A leucine on an exposed strand of this cyanobacterial nitrate reductase sequence, which may represent just one domain, offered its backbone to a nanobody. All structures and binding effects described here were predicted by computation, and none was measured.

Target: MDFFSRTNLKADSAKVKQIKTWLTETLSLDETVTISLNQLTCHEPGCPPIETAIVIMEEAPKQYKIHKSIAEIERTDIEQLIEQ

Starting nanobody: QVQLQESGGGLVQPGSSLRLSCAASGFTFDDSAMHWVRQAPGKGPEWVSIIFPDGSLTNYATSVKGRFSISRDNPSKTLYLQMNSLRPEDSAVYYCARADDYDPGTDDYVIYLDYRGQGTQVTVSS

Modelled complex:
């Protein structure tokens, strides 16, 4: 079984826009802010299997980590960033 | 096809400097923003730095700001990361990444590191 099928692992632009909307609403960010979604997938022992690092590109960039692929991120994952 | 090859890592003592290089091929390097990201064993990815296509704007993670300097040489299709005053917490595999989103409908950067090369290991220890 191939967890890394290109079609199944990549988020479409609609999902990326959803995540940005959730981030700007949750973190009270300007809608023009640039974000970077960095998905890392590792097959080797000792690596996290899939994680997404979210970088908010303000003057002092902030980073958040979610233990899901970009395509699997939901609104509740984003809302939980401020509850921790 | 897009190929990125990192080099320049090594085992060094705290306070040392290293310069990482990333040789790029298979895409229009001059049109792409480029990033450095790093991953320590057992941790998720940590974004390190971005440089815009023409080199006009750079930004850095707070943890490295003032110590690391990103640069690019577009004629040779090479990206660099100068790392000064290295600390043990900088130990990681470092990857260069193109901010390549095949969906032009977003003005945000999406990086999929699951197609990366081997990266280059930086180990800072006494």
């Amino acid at each position: 079984m191939d967890f890394f099928s290109r079609t199944n692992l990549k988020a479409d632009s609609a999902k990326v826009k959803q995540i940005k909307t959730w981030l700007t609403e949750t973190l009270s960010l300007d809608e023009t802010v640039t974000i970077s979604l960095n998905q890392l997938t590792c097959h080797e022992p000792g690596c996290p299997p899939i994680e997404t690092a979210i970088v908010i590109m303000e003057e002092a960039p902030k980073q958040y980590k979610i233990h899901k692929s970009i395509a699997e991120i939901e609104r509740t994952d984003i809302e939980q960033l401020i509850e921790q | 096809q897009v190929q990125l090859q990192e080099s320049g890592g090594g085992l060094v003592q705290p306070g040392s400097s290293l310069r990482l290089s990333c040789a790029a091929s298979g895409f229009t390097f001059d049109d792409s923003a480029m990033h450095w990201v790093r991953q320590a064993p057992g941790k998720g990815p940590e974004w390190v730095s971005i440089i815009f296509p023409d080199g006009s704007l750079t930004n850095y993670a707070t943890s490295v700001k003032g110590r690391f300097s990103i640069s690019r040489d577009n004629p040779s299709k090479t990206l660099y990361l100068q790392m000064n005053s290295l600390r043990p917490e900088d130990s990681a595999v470092y990857y260069c990444a193109r901010a390549d989103d095949y969906d032009p409908g977003t003005d945000d950067y999406v990086i999929y590191l699951d197609y990366r090369g081997q990266g280059t290991q930086v180990t800072v220890s006494s």

Numbering is sequential along each chain, without an antibody scheme. The leucine, target L37, lay between I35 and Q39 in a strand that paired with Y109, I111 and L113 of the binder's CDR3 loop. CDR2 and framework residues covered the adjoining surface. Each variant was made from the running best, initially the starting nanobody.

Y112→I replaced a CDR3 tyrosine that rested against target K10, Q39 and I70 and hydrogen-bonded to the backbone of A11. Set against the running best, the variant was about equal in predicted binding and was not kept. Isoleucine touched target L9 in a shifted pose, and binder V110 reached target L37, which may have offset the lost contacts.

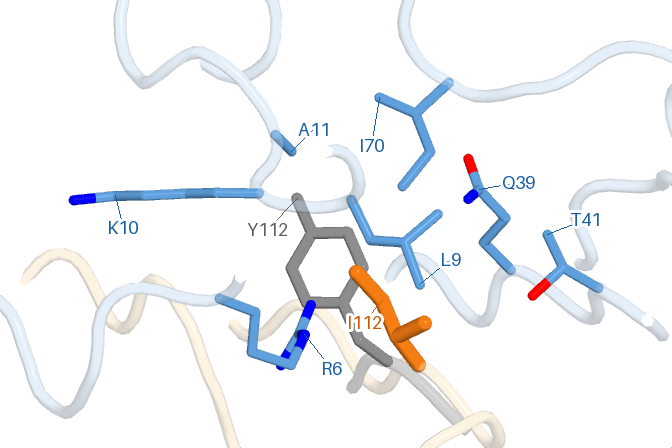
Y112→I, with the old side chain gray, the new one orange, and target residues including L9, K10, Q39 and I70 blue. Here and below, any dashes link polar atoms that lie close in one sampled model; the discussion ignores those that don't recur across predictions.

D114→Y put an aromatic ring in place of a CDR3 aspartate that only grazed target T41. Next to the running best, this variant was predicted to bind worse. No reliable pose emerged, so crowding by the ring is only a possible explanation.

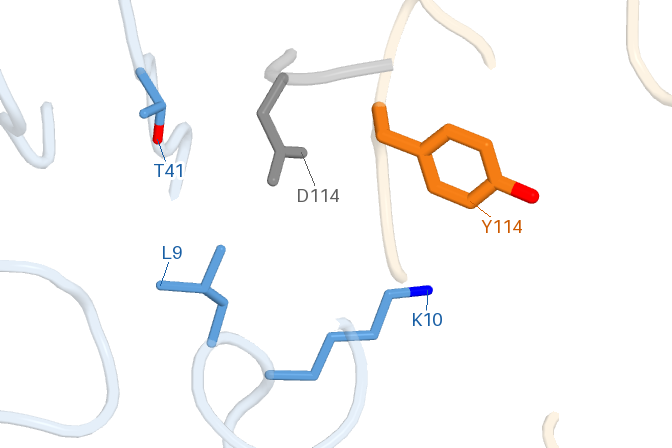
D114→Y, laid onto the earlier design's pose near target L9, K10 and T41.

I111→S shortened a CDR3 residue whose side chain lay against target N38 and whose backbone paired with L37 and Q39. Modelled binding improved greatly, and the variant became the running best. Serine kept the backbone pairing, while binder framework residue W47 now met target N38. A smaller side chain probably let the surfaces settle together.

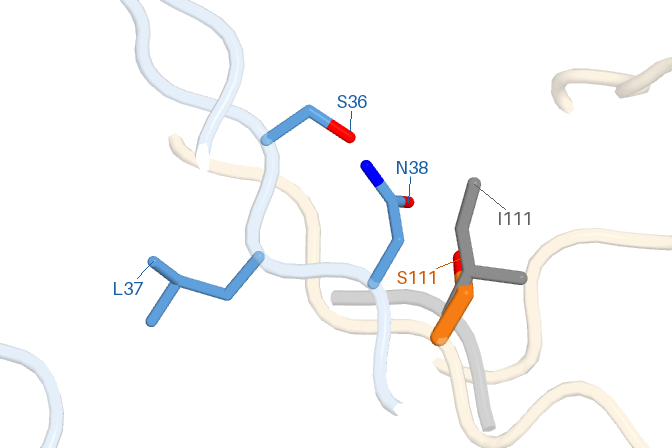
I111→S beside target S36, L37 and N38.

N59→R altered a CDR2 asparagine that contacted target V55 and P61 and hydrogen-bonded to the backbone of I56. With this change present, the binder's predicted hold loosened. Arginine retained only the P61 contact, and binder W47 and F52 lost target N38 and M57, respectively. Despite new hydrogen bonds elsewhere, the long side chain apparently could not reproduce asparagine's close fit.

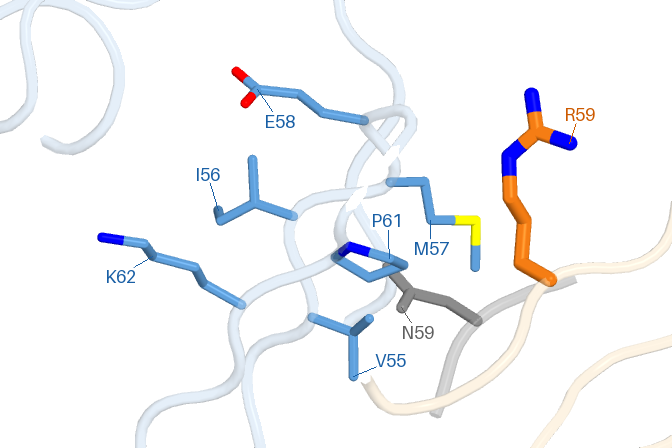
N59→R near target V55, I56, M57 and P61.

V110→R introduced a charge where a CDR3 valine touched V16 on a target helix. Compared with the running best, its computed binding was far inferior. The variant could not be placed with confidence, but a long, charged side chain would plausibly suit this hydrophobic patch poorly.

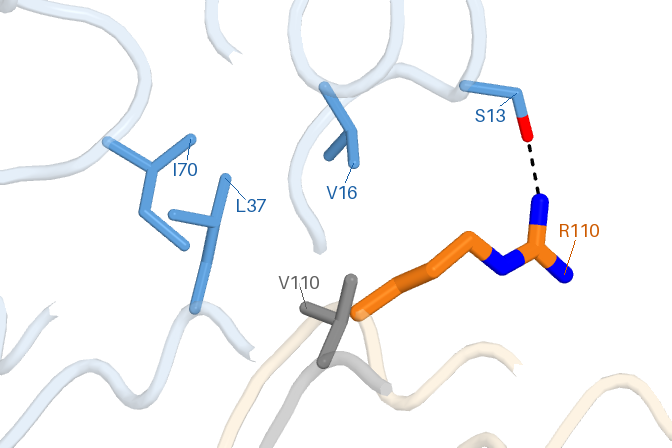
V110→R among target S13, V16, L37 and I70.

S111→W enlarged the serine that paired with the backbone of target L37 and Q39. The variant was expected to bind worse than the running best. The pairing survived, but binder T106 lost its contacts with target K17 and K20, and binder D107 its backbone bond to target T34. Accommodating the large ring may have disturbed the preceding stretch of CDR3.

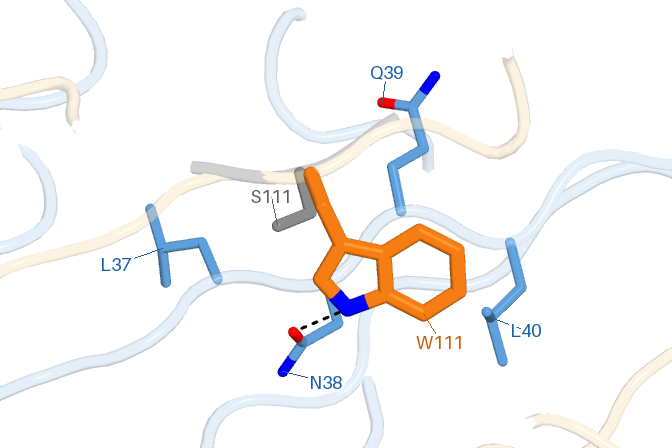
S111→W alongside target L37, N38, Q39 and L40.

D107→N/S111→W combined that same change in the paired strand with neutralization of a CDR3 aspartate hydrogen-bonded to target T34. Predicted binding deteriorated relative to the running best. W111 preserved the pairing, while N107 scarcely reached target T34. Tryptophan had been unfavorable alone, so the asparagine's own effect remained unclear.

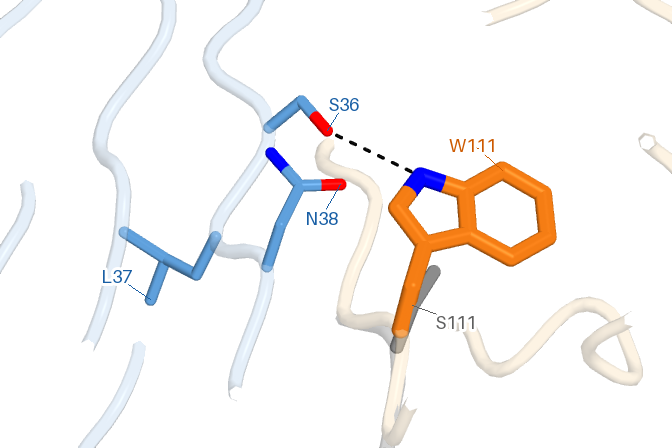
S111→W in the double variant, beside target S36, L37 and N38.

S111→F placed a smaller aromatic ring at the serine opposite target L37 and Q39. With phenylalanine there, the modelled grip weakened. The backbone bonds persisted and the ring touched target N38, but binder D103 lost its hydrogen bond to target S13. As with isoleucine, touching N38 seemed not to repay the added bulk.

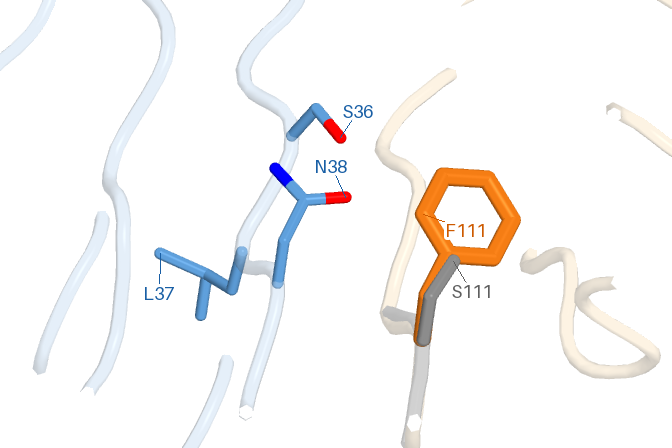
S111→F next to target S36, L37 and N38.

N59→L/S111→K changed both the asparagine that met target V55, I56 and P61 and the serine paired with target L37 and Q39. Set against the running best, the variant was far inferior in predicted binding. It had no dependable pose. Leucine cannot form a side-chain hydrogen bond and lysine adds length and charge, but this variant could not separate their effects.

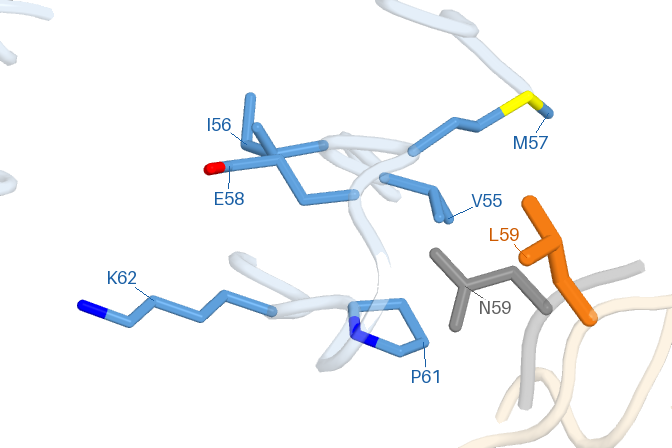
N59→L in the double variant, near target V55, I56, M57 and P61.

T106→W replaced a CDR3 threonine that leaned on target K17 and bonded through its backbone to target K20. Next to the running best, the variant bound worse in the prediction. Tryptophan still touched K17, but the K20 bond disappeared, as did contacts from binder I50 and D103 to target M57 and S13. The ring may have nudged the loop out of position.

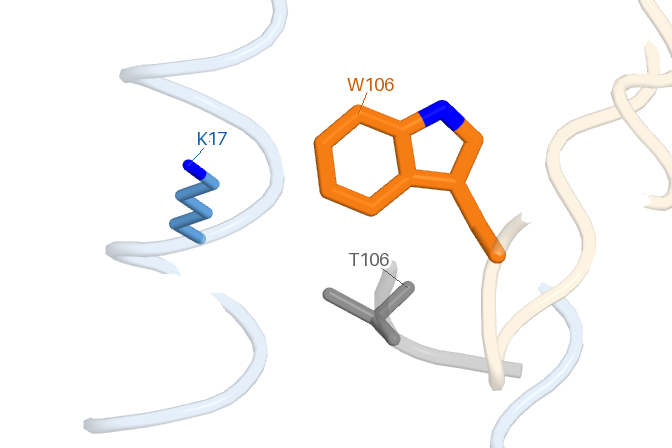
T106→W at target K17, with the old binder laid onto the new pose.

Y109→N removed a ring that covered target T34 and S36, on a residue whose backbone paired with target I35 and L37. Computed binding declined. The pose shifted, leaving asparagine in only glancing contact with the strand. The loss of pairing suggested that the tyrosine side chain had helped hold the backbone in place.

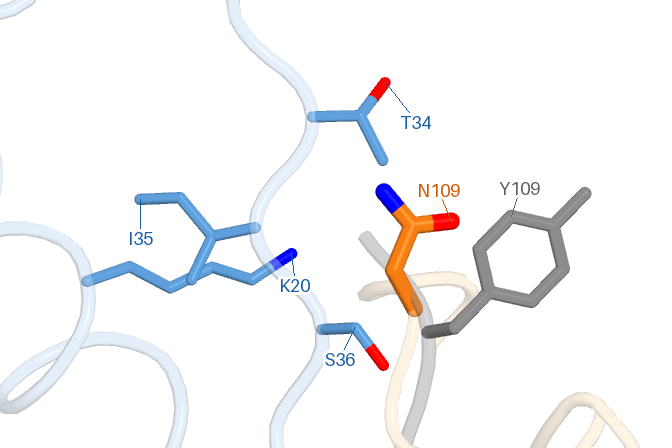
Y109→N near target K20, T34, I35 and S36.

S111→K, now alone, replaced the serine bonded to target L37 and Q39. With lysine present, the predicted hold loosened sharply, and no trustworthy pose was obtained. This change was therefore sufficient for a large loss without N59→L, perhaps because a long, charged side chain had little room between the surfaces.

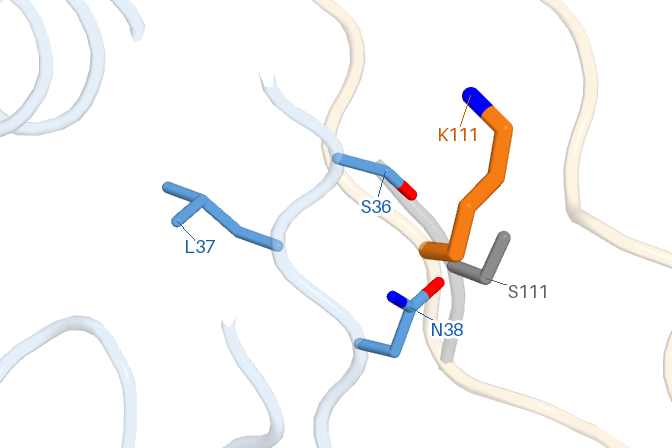
S111→K beside target S36, L37 and N38.

D107→R/D114→G exchanged two CDR3 aspartates, which in the running best hydrogen-bonded to target T34 and H43, respectively. The variant's computed binding was superior, and both changes were carried forward. R107 kept a backbone bond to target T34, G114 only brushed target T41, and binder V110 gained contact with target L37. Less negative charge may have suited this somewhat acidic target, or glycine may have relaxed the loop, but neither change could be credited separately.

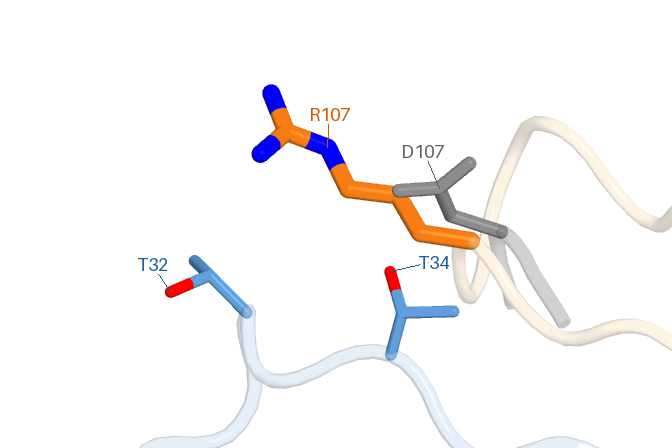
D107→R in the double variant, near target T32 and T34.

R107→K swapped one positive side chain for another at the residue whose backbone bonded to target T34. The variant was predicted to bind about as well as the running best, so arginine stayed. Lysine made the same bond, consistent with a contact that did not require arginine's particular shape.

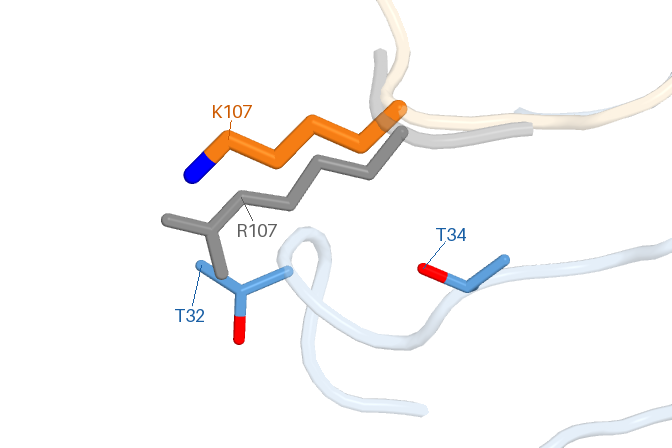
R107→K beside target T32 and T34.

D108→L/Y112→L replaced a CDR3 aspartate that formed a salt bridge with target K20 and bonded to the backbone of I35, along with the tyrosine that met target K10, A11, Q39 and I70. Modelled binding deteriorated. L108 lay against target V16, K20 and I35, while L112 touched target L9 and Q39. Losing the tyrosine's reach and hydrogen bond may have mattered, although isoleucine had been tolerated there, and either leucine could have been responsible.

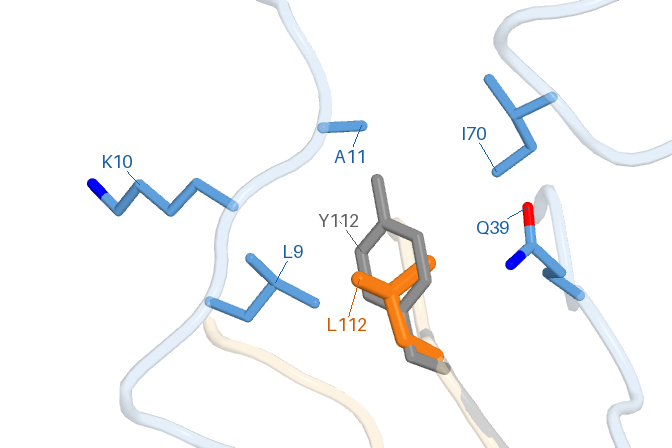
Y112→L in the double variant, among target L9, K10, A11, Q39 and I70.

S111→N modestly enlarged the polar residue paired with target L37 and Q39. With asparagine in place, the binder's expected hold slackened. N111 added hydrogen bonds to target S36 and N38, but binder F52 and V110 lost target T34 and L37, despite gains elsewhere. The new bonds may not have repaid the cost of shedding water and fitting a larger group.

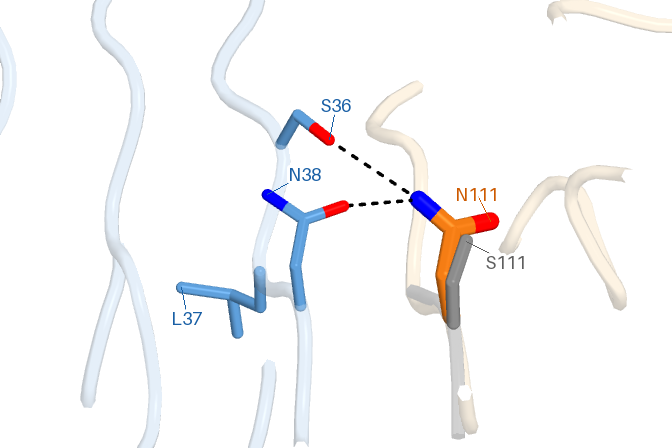
S111→N next to target S36, L37 and N38.

D108→V put a compact hydrophobic residue in place of the aspartate that bonded to target K20 and I35. Set against the running best, the variant was superior in predicted binding and was kept. Valine nestled among target V16, K20, I35 and L37, and the backbone of binder R107 now paired with target I35 in place of its bond to T34. Filling this largely nonpolar recess and extending the strand pairing probably outweighed the lost salt bridge.

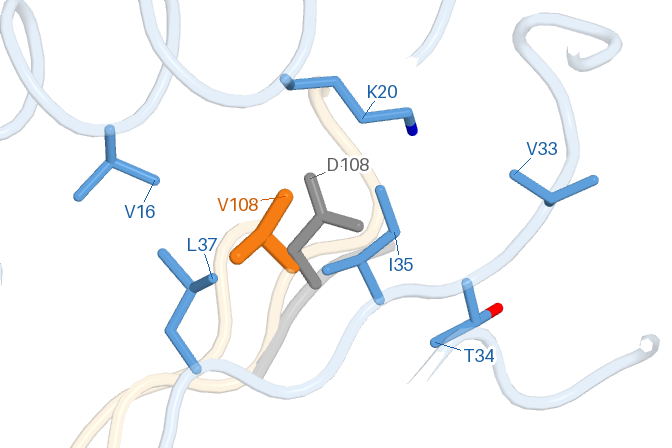
D108→V among target V16, K20, I35 and L37.

The best design overall thus carried D107→R/D108→V/I111→S/D114→G and was predicted to bind far better than the start, with a confidently modelled interface.

Final nanobody: QVQLQESGGGLVQPGSSLRLSCAASGFTFDDSAMHWVRQAPGKGPEWVSIIFPDGSLTNYATSVKGRFSISRDNPSKTLYLQMNSLRPEDSAVYYCARADDYDPGTRVYVSYLGYRGQGTQVTVSS

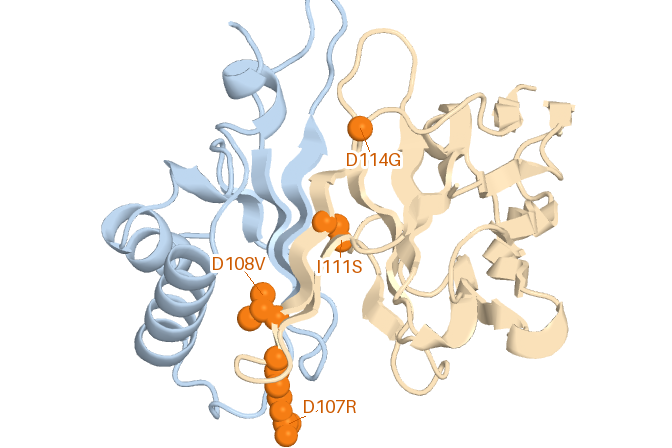
The final complex, with the target pale blue, the binder pale orange, and side chains that differ from the start as orange spheres.

The predictions favored a binder whose residues 107, 109, 111 and 113 paired backbone to backbone with the target strand from I35 to Q39. Along this stretch, they favored compact hydrophobic side chains at binder 108 and 110, facing target V16, a tyrosine at 109 over target T34 and S36, and a small serine at 111. Threonine was preferred to tryptophan at binder 106. Arginine at 107 and glycine at 114 were favored as a pair, with lysine comparable at 107, while 112 accepted tyrosine or isoleucine.

Beside the strand, binder P45, W47, I50, F52 and L57 covered the hydrophobic surface around target L40, V55 and M57, though these positions were never varied. Binder N59 supplied a short polar side chain that reached the target backbone. The predictions argued against arginine at binder 59 or 110, asparagine at 109, tyrosine at 114, and every larger residue tried at 111, especially isoleucine and lysine.